Designing an antibody against the conserved serine of an acyl carrier protein

A serine at the start of a helix, flanked by an aspartate and a phenylalanine, marked the site on this target, an acyl carrier protein from Desulfoluna. In such proteins, this serine normally bears the phosphopantetheine arm that holds a growing acyl chain.

The target sequence was: MTMEPVNTGDQPGKGFDGDNTIAFRKKEIQEALLEFITRNFMVERSDIKLDLSMIDEGIIDSFGLVEIVTFMESAFDMEVADDDMNRDNFGSVLKIVDYIHRQTDTDIPIRAVT

The starting design was an antibody Fv, with these heavy-chain and light-chain variable domains: VH: QVQLQESGPGLVKPSETLSLTCTVSGGSITSKKVQWGWIRQPPGKGLEWIGSILLEDFTNYNPSLKSRVTISVDTSKNQFSLKMNSMTAADTAVYYCARSSFERDPDSYRLIYAIFGYWGQGTLVTVSS VL: QSALTQPPSVSGAPGQRVAISCTGSSANIGAGNAVHWYQQLPRTAPKLLIYGNNKRPSGVPDRFSGSQSGTSASLVITGLQPEDEADYFCQSYDGSLLAQVFGTGTKVTVL

Every structure and binding effect described here came from computational prediction, and none was measured. Residues are numbered sequentially along each chain, without an antibody numbering scheme.

At the outset, the heavy chain made the contacts. Its CDR-H2 loop lay against target Met85 and neighbouring hydrophobic residues, while CDR-H3 covered target Phe63, Val66 and Glu67. Heavy-chain Gln35 hydrogen-bonded to the conserved serine, target Ser62, and heavy-chain Lys32 formed a salt bridge with target Glu73. The starting design served as the running best until a candidate surpassed it.

The first candidate carried heavy-chain Thr30→Ser/Phe102→Val. Thr30, in CDR-H1, only grazed target Asp82, while Phe102, in CDR-H3, rested on target Val66. The pair was predicted to be tolerated, with little change in binding, and the running best stayed. Ser30 remained marginal, and Val102 made no lasting contact. Elsewhere, heavy-chain Gln35 and Asp57 gained packing on target Ser62 and Asn86, respectively, and heavy-chain Asn60 lost its hydrogen bond to target Asp61. The aromatic ring at 102 thus seemed dispensable here, perhaps because small gains offset its loss.

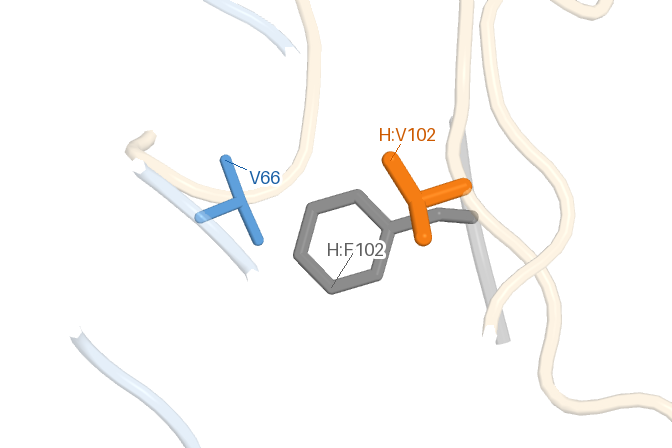
Heavy-chain Phe102→Val is shown beside target Val66, with the old side chain in gray, the new one in orange and the target in blue. Here and below, any dashes link polar atoms that lie close in one sampled model; a bond that most other predictions lack is treated as absent in the text.

Heavy-chain Leu55→Phe/Phe102→Arg came next. Leu55, in CDR-H2, packed against target Met85, and Phe102 against target Val66. Computed binding went down, and the candidate was dropped. The model could not place it reliably, so its contacts were unknown. A rigid ring may have fitted poorly against the methionine, or a charge may have been unwelcome beside the valine.

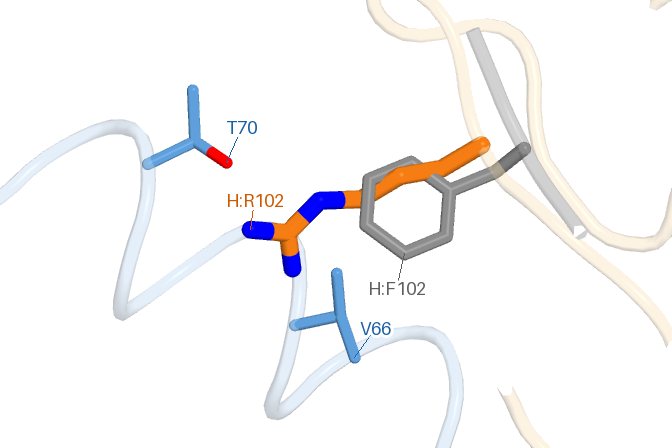
Heavy-chain Phe102→Arg is shown with target Val66 and Thr70.

Another candidate combined heavy-chain Leu55→Tyr/Asn60→His, both in CDR-H2. Leu55 touched target Met85, while Asn60 lay against target Asp61 and hydrogen-bonded to it. This design underperformed the running best in silico. No dependable binding arrangement emerged. Both replacements put rings where smaller side chains had been, so crowding at either position was plausible.

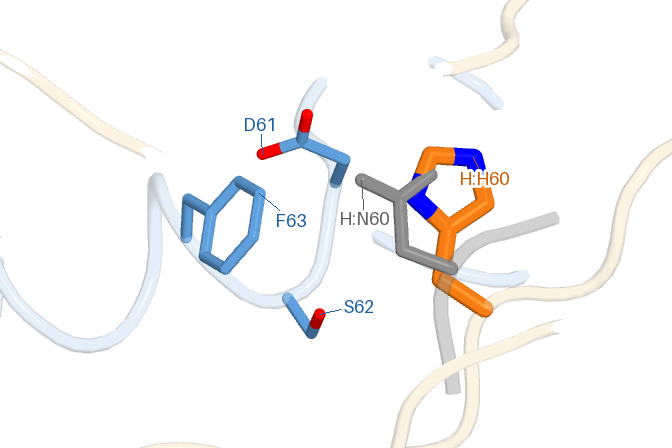
Heavy-chain Asn60→His is shown with target Asp61, Ser62 and Phe63.

In heavy-chain Leu55→Phe/Phe102→Gly, the residues contacting target Met85 and Val66 were changed together again. The modelled interaction got weaker, and the starting design was kept. The geometry of the complex was uncertain. Glycine could have loosened CDR-H3, but every candidate so far with an aromatic residue at 55 had lost ground, which cast suspicion on that position without isolating it.

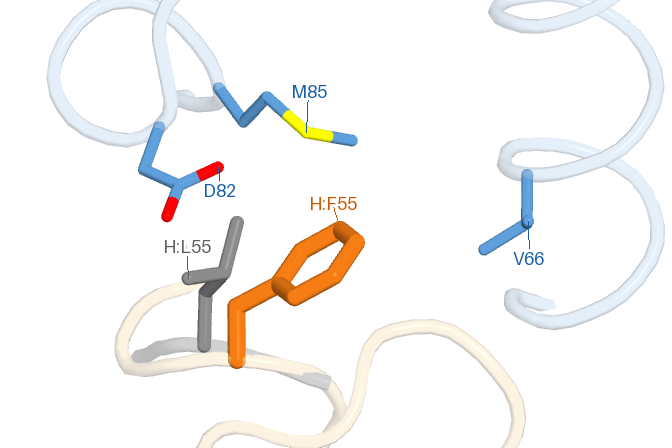
Heavy-chain Leu55→Phe is shown with target Val66, Asp82 and Met85.

Heavy-chain Leu55→Ile/Phe58→Asp altered the neighbour of target Met85 along with a more widely connected CDR-H2 residue. Phe58 nestled among target Ile55, Leu65, Met85, Asn86 and Phe90. The combination was predicted to be damaging and was set aside. With no trustworthy complex to inspect, the likeliest explanation was that aspartate left this largely hydrophobic pocket unfilled and would be costly to bury. The different branching of isoleucine may also have mattered.

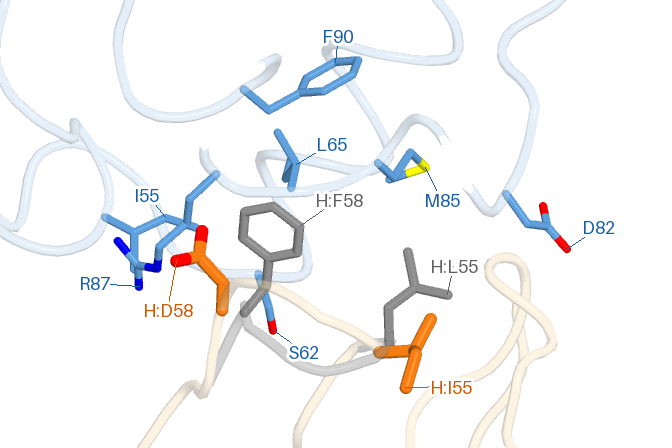
Heavy-chain Phe58→Asp/Leu55→Ile is overlaid on the earlier design's pose, with target Ile55, Ser62, Leu65, Asp82, Met85, Arg87 and Phe90.

The next replacements were heavy-chain Leu54→Ile/Phe58→Asn. Leu54, also in CDR-H2, brushed target Ser62, Leu65, Val66 and Met85, close to the pocket occupied by Phe58. Computed binding fell, leaving the running best in place. Again the model settled on no clear arrangement. Asparagine is uncharged, so if position 58 was responsible, losing the large nonpolar ring may have been enough to do harm.

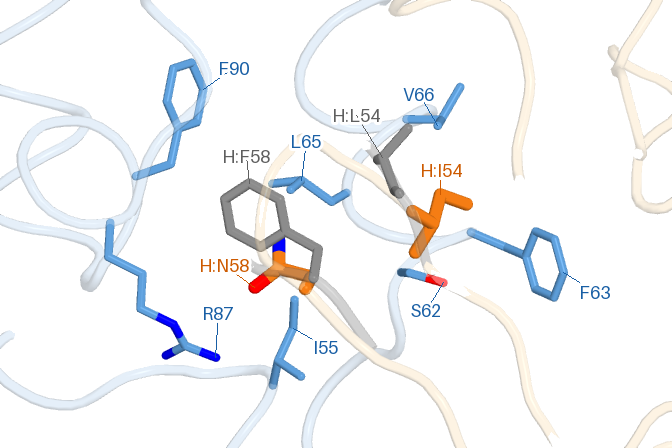
Heavy-chain Phe58→Asn/Leu54→Ile is overlaid on the earlier design's pose, with target Ile55, Ser62, Phe63, Leu65, Val66, Arg87 and Phe90.

Heavy-chain Leu54→Phe/Tyr113→Phe paired the lightly touching leucine with a CDR-H3 tyrosine that packed on target Phe63. The candidate underperformed in silico and was not kept. Its placement was too doubtful to reveal contacts. The change at 113 removed only a hydroxyl group, whereas that at 54 added bulk near several target residues, making crowding a reasonable guess.

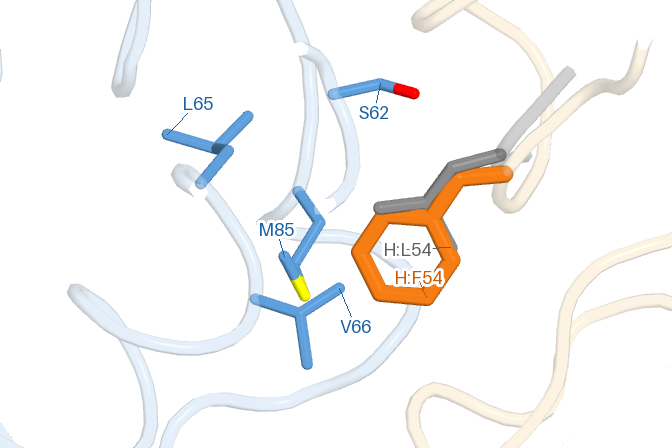
Heavy-chain Leu54→Phe is shown with target Ser62, Leu65, Val66 and Met85.

With heavy-chain Leu54→Phe/Leu55→Tyr, aromatic rings replaced the adjacent leucines, which respectively skimmed the target around Leu65 and packed on its Met85. The modelled interaction was weaker than that of the starting design, which remained the running best. No reliable structure resulted. Together with the earlier candidates, this suggested that the surface had little room for rings at these positions.

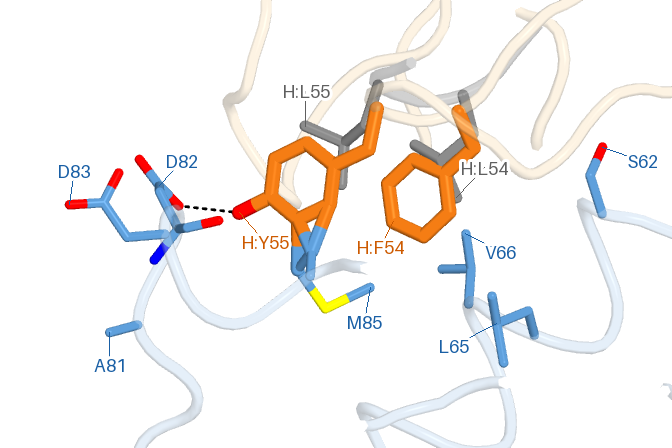
Heavy-chain Leu55→Tyr/Leu54→Phe is shown with target Ser62, Leu65, Val66, Ala81, Asp82, Asp83 and Met85.

Heavy-chain Thr30→Ser/Tyr113→Arg followed. Thr30 sat at the edge of the interface by target Asp82, and Tyr113 lay on target Phe63. Computed binding went up sharply, and both replacements were carried into a new running best. Arg113 still packed on Phe63 and added salt bridges to target Asp61 and Glu67. Heavy-chain Asn60 traded its hydrogen bond to target Asp61 for bonding to Ser62, while heavy-chain Leu54 and Phe58 gained packing on target Ser62 and Arg87, respectively. Since Ser30 stayed peripheral, arginine was the likelier source of the gain, though it was not tested alone. Its long side chain can lie along an aromatic ring while its charged tip reaches nearby carboxylates.

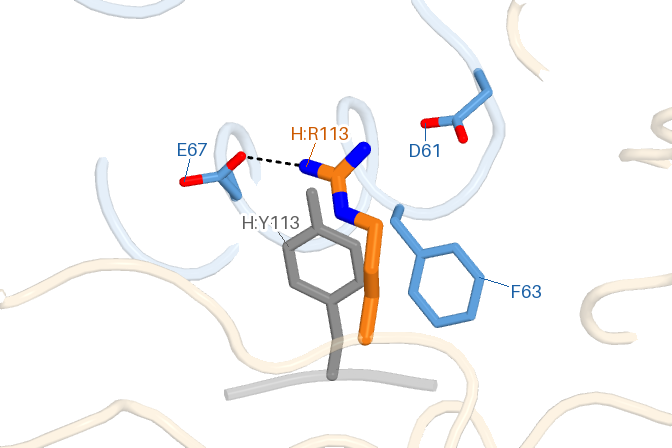
Heavy-chain Tyr113→Arg is shown with target Asp61, Phe63 and Glu67.

That design then received heavy-chain Asn60→Asp/Arg104→Ile. Asn60 now packed on target Asp61 and Ser62 and hydrogen-bonded to both the backbone and side chain of the serine. Arg104, in CDR-H3, made only glancing contact with target Glu67 and Thr70. The pair was predicted to be advantageous and became the running best. Ile104 packed on Thr70, and Asp60 preserved the bonds to Ser62 despite sitting near the like-charged target Asp61. Carboxylates accept hydrogen bonds well at the start of a helix, which may have outweighed the repulsion, but the new nonpolar contact could equally have helped.

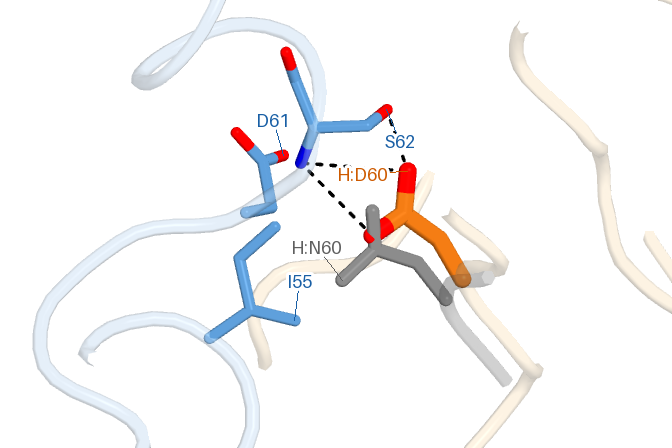
Heavy-chain Asn60→Asp is shown with target Ile55, Asp61 and Ser62.

Heavy-chain Asp60→Glu/Arg110→Ser lengthened the residue bonded to target Ser62 and shortened a CDR-H3 arginine that just reached target Asn40 and Glu67. The modelled interaction got much weaker, so neither replacement was retained. Glu60 kept a hydrogen bond to Ser62 but lost the one to its backbone, and it pressed against target Asp61. Ser110 had no persistent contact. Heavy-chain Tyr109 also came away from target Phe36 and Thr70, and heavy-chain Leu111 from target Val66. Glutamate may have been too long for the serine, and Arg110 may have helped hold its loop in place.

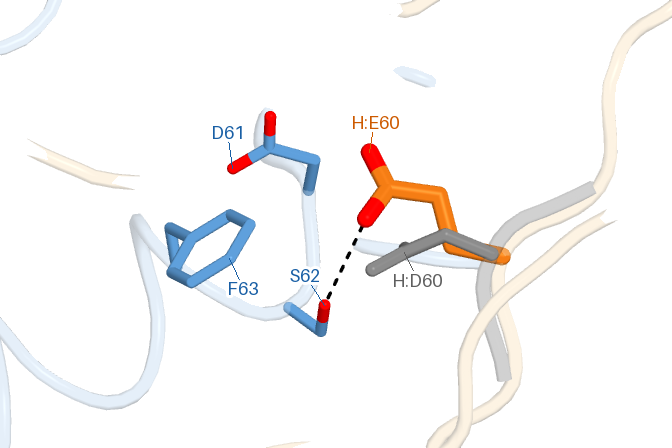
Heavy-chain Asp60→Glu is shown with target Asp61, Ser62 and Phe63.

In heavy-chain Asp57→Leu/Asp60→Thr, both of these CDR-H2 aspartates were exchanged. Asp57 packed on target Asn86 and Arg87 and made hydrogen bonds with Arg87, including to its backbone, while Asp60 held target Ser62. Computed binding dropped steeply, and the running best stood. The model found no convincing way to seat this candidate. Leucine's side chain cannot form hydrogen bonds and threonine has less reach than aspartate, so polar anchoring on either side of the pocket may have been lost.

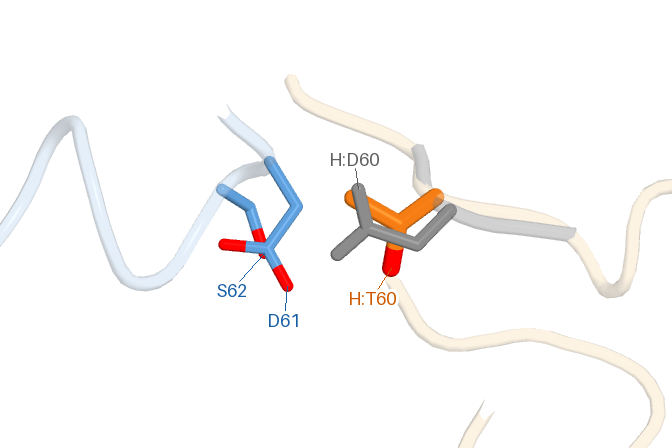
Heavy-chain Asp60→Thr is overlaid on the earlier design's pose, with target Asp61 and Ser62.

Heavy-chain Phe102→Tyr/Leu111→Phe changed the CDR-H3 surface. In the running best, both residues packed on target Phe63 and Val66, and Leu111 also touched target Glu67, hydrogen-bonding to it through its own backbone. This candidate outperformed the running best in silico and took its place. Tyr102 kept the same partners, while Phe111 lay across target Phe63, Glu67 and Thr70 without the backbone bond. Heavy-chain Lys32 and Leu54 gained packing on target Val69 and Val66, respectively. Heavy-chain Gln35 left target Phe63, and heavy-chain Tyr109 left target Phe36 and Thr70. A broader ring probably suited this helix face, although the mixed gains and losses did not fully explain the result.

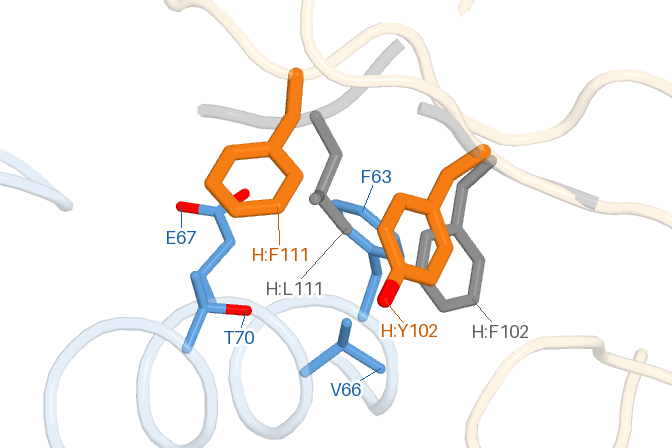
Heavy-chain Leu111→Phe/Phe102→Tyr is shown with target Phe63, Val66, Glu67 and Thr70.

Heavy-chain Phe58→Gln/Phe111→Ile was then tried. Phe58 filled the pocket between target Ile55, Leu65, Met85, Asn86, Arg87 and Phe90, and Phe111 covered target Phe63, Glu67 and Thr70. The replacements were predicted to be severely damaging and were discarded. The antibody adopted a different orientation, with Gln58 making no stable contact and Ile111 lying on target Asp82 and Met85. As with aspartate and asparagine, a polar residue at 58 had accompanied a loss, suggesting that the phenylalanine helped fix the antibody's position.

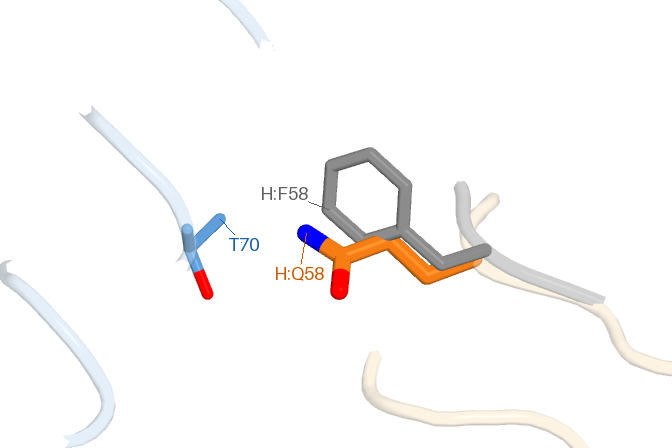
Heavy-chain Phe58→Gln is shown with target Thr70, with the old binder overlaid on the new pose.

The best design overall therefore carried heavy-chain Thr30→Ser/Asn60→Asp/Phe102→Tyr/Arg104→Ile/Leu111→Phe/Tyr113→Arg, with the light chain unchanged. It far outperformed the starting design in silico, and its interface was modelled with confidence.

Its sequences were: VH: QVQLQESGPGLVKPSETLSLTCTVSGGSISSKKVQWGWIRQPPGKGLEWIGSILLEDFTDYNPSLKSRVTISVDTSKNQFSLKMNSMTAADTAVYYCARSSYEIDPDSYRFIRAIFGYWGQGTLVTVSS VL: QSALTQPPSVSGAPGQRVAISCTGSSANIGAGNAVHWYQQLPRTAPKLLIYGNNKRPSGVPDRFSGSQSGTSASLVITGLQPEDEADYFCQSYDGSLLAQVFGTGTKVTVL

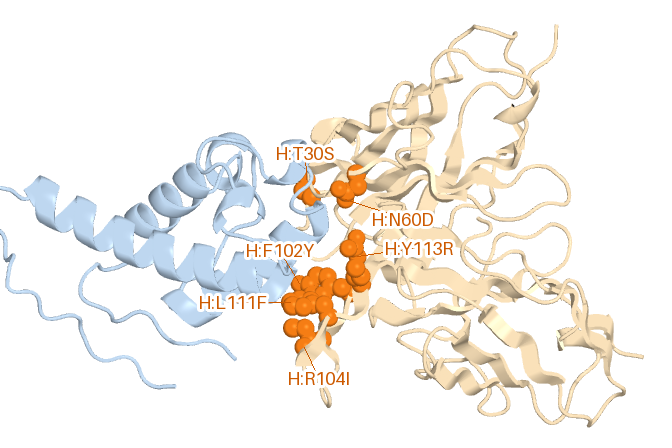
The whole final complex is shown with the target in pale blue, the antibody in pale orange and the side chains that differ from the start as orange spheres.

For this target, the predictions favored a large hydrophobic residue, heavy-chain Phe58, in the pocket lined by target Ile55, Leu65, Met85 and Phe90, with leucines beside it at heavy-chain 54 and 55. Around that core they favored short hydrogen-bonding side chains, with heavy-chain Asp60 at target Ser62 and heavy-chain Asp57 at target Arg87. The target helix bearing Phe63, Val66 and Thr70 suited aromatic residues at heavy-chain 102 and 111, although 102 had earlier tolerated valine. Acidic target residues were met by long, positive side chains. In the best design, heavy-chain Arg113 paired with target Asp61 while lying on Phe63, and heavy-chain Lys32 paired with target Asp82.

The predictions disfavored heavy chains with polar residues at 58, rings at 54 or 55, or histidine, glutamate or threonine at 60, as well as those that gave up Asp57 or Arg110. Because replacements were always made in pairs, these preferences remained inferences, best supported where several candidates agreed.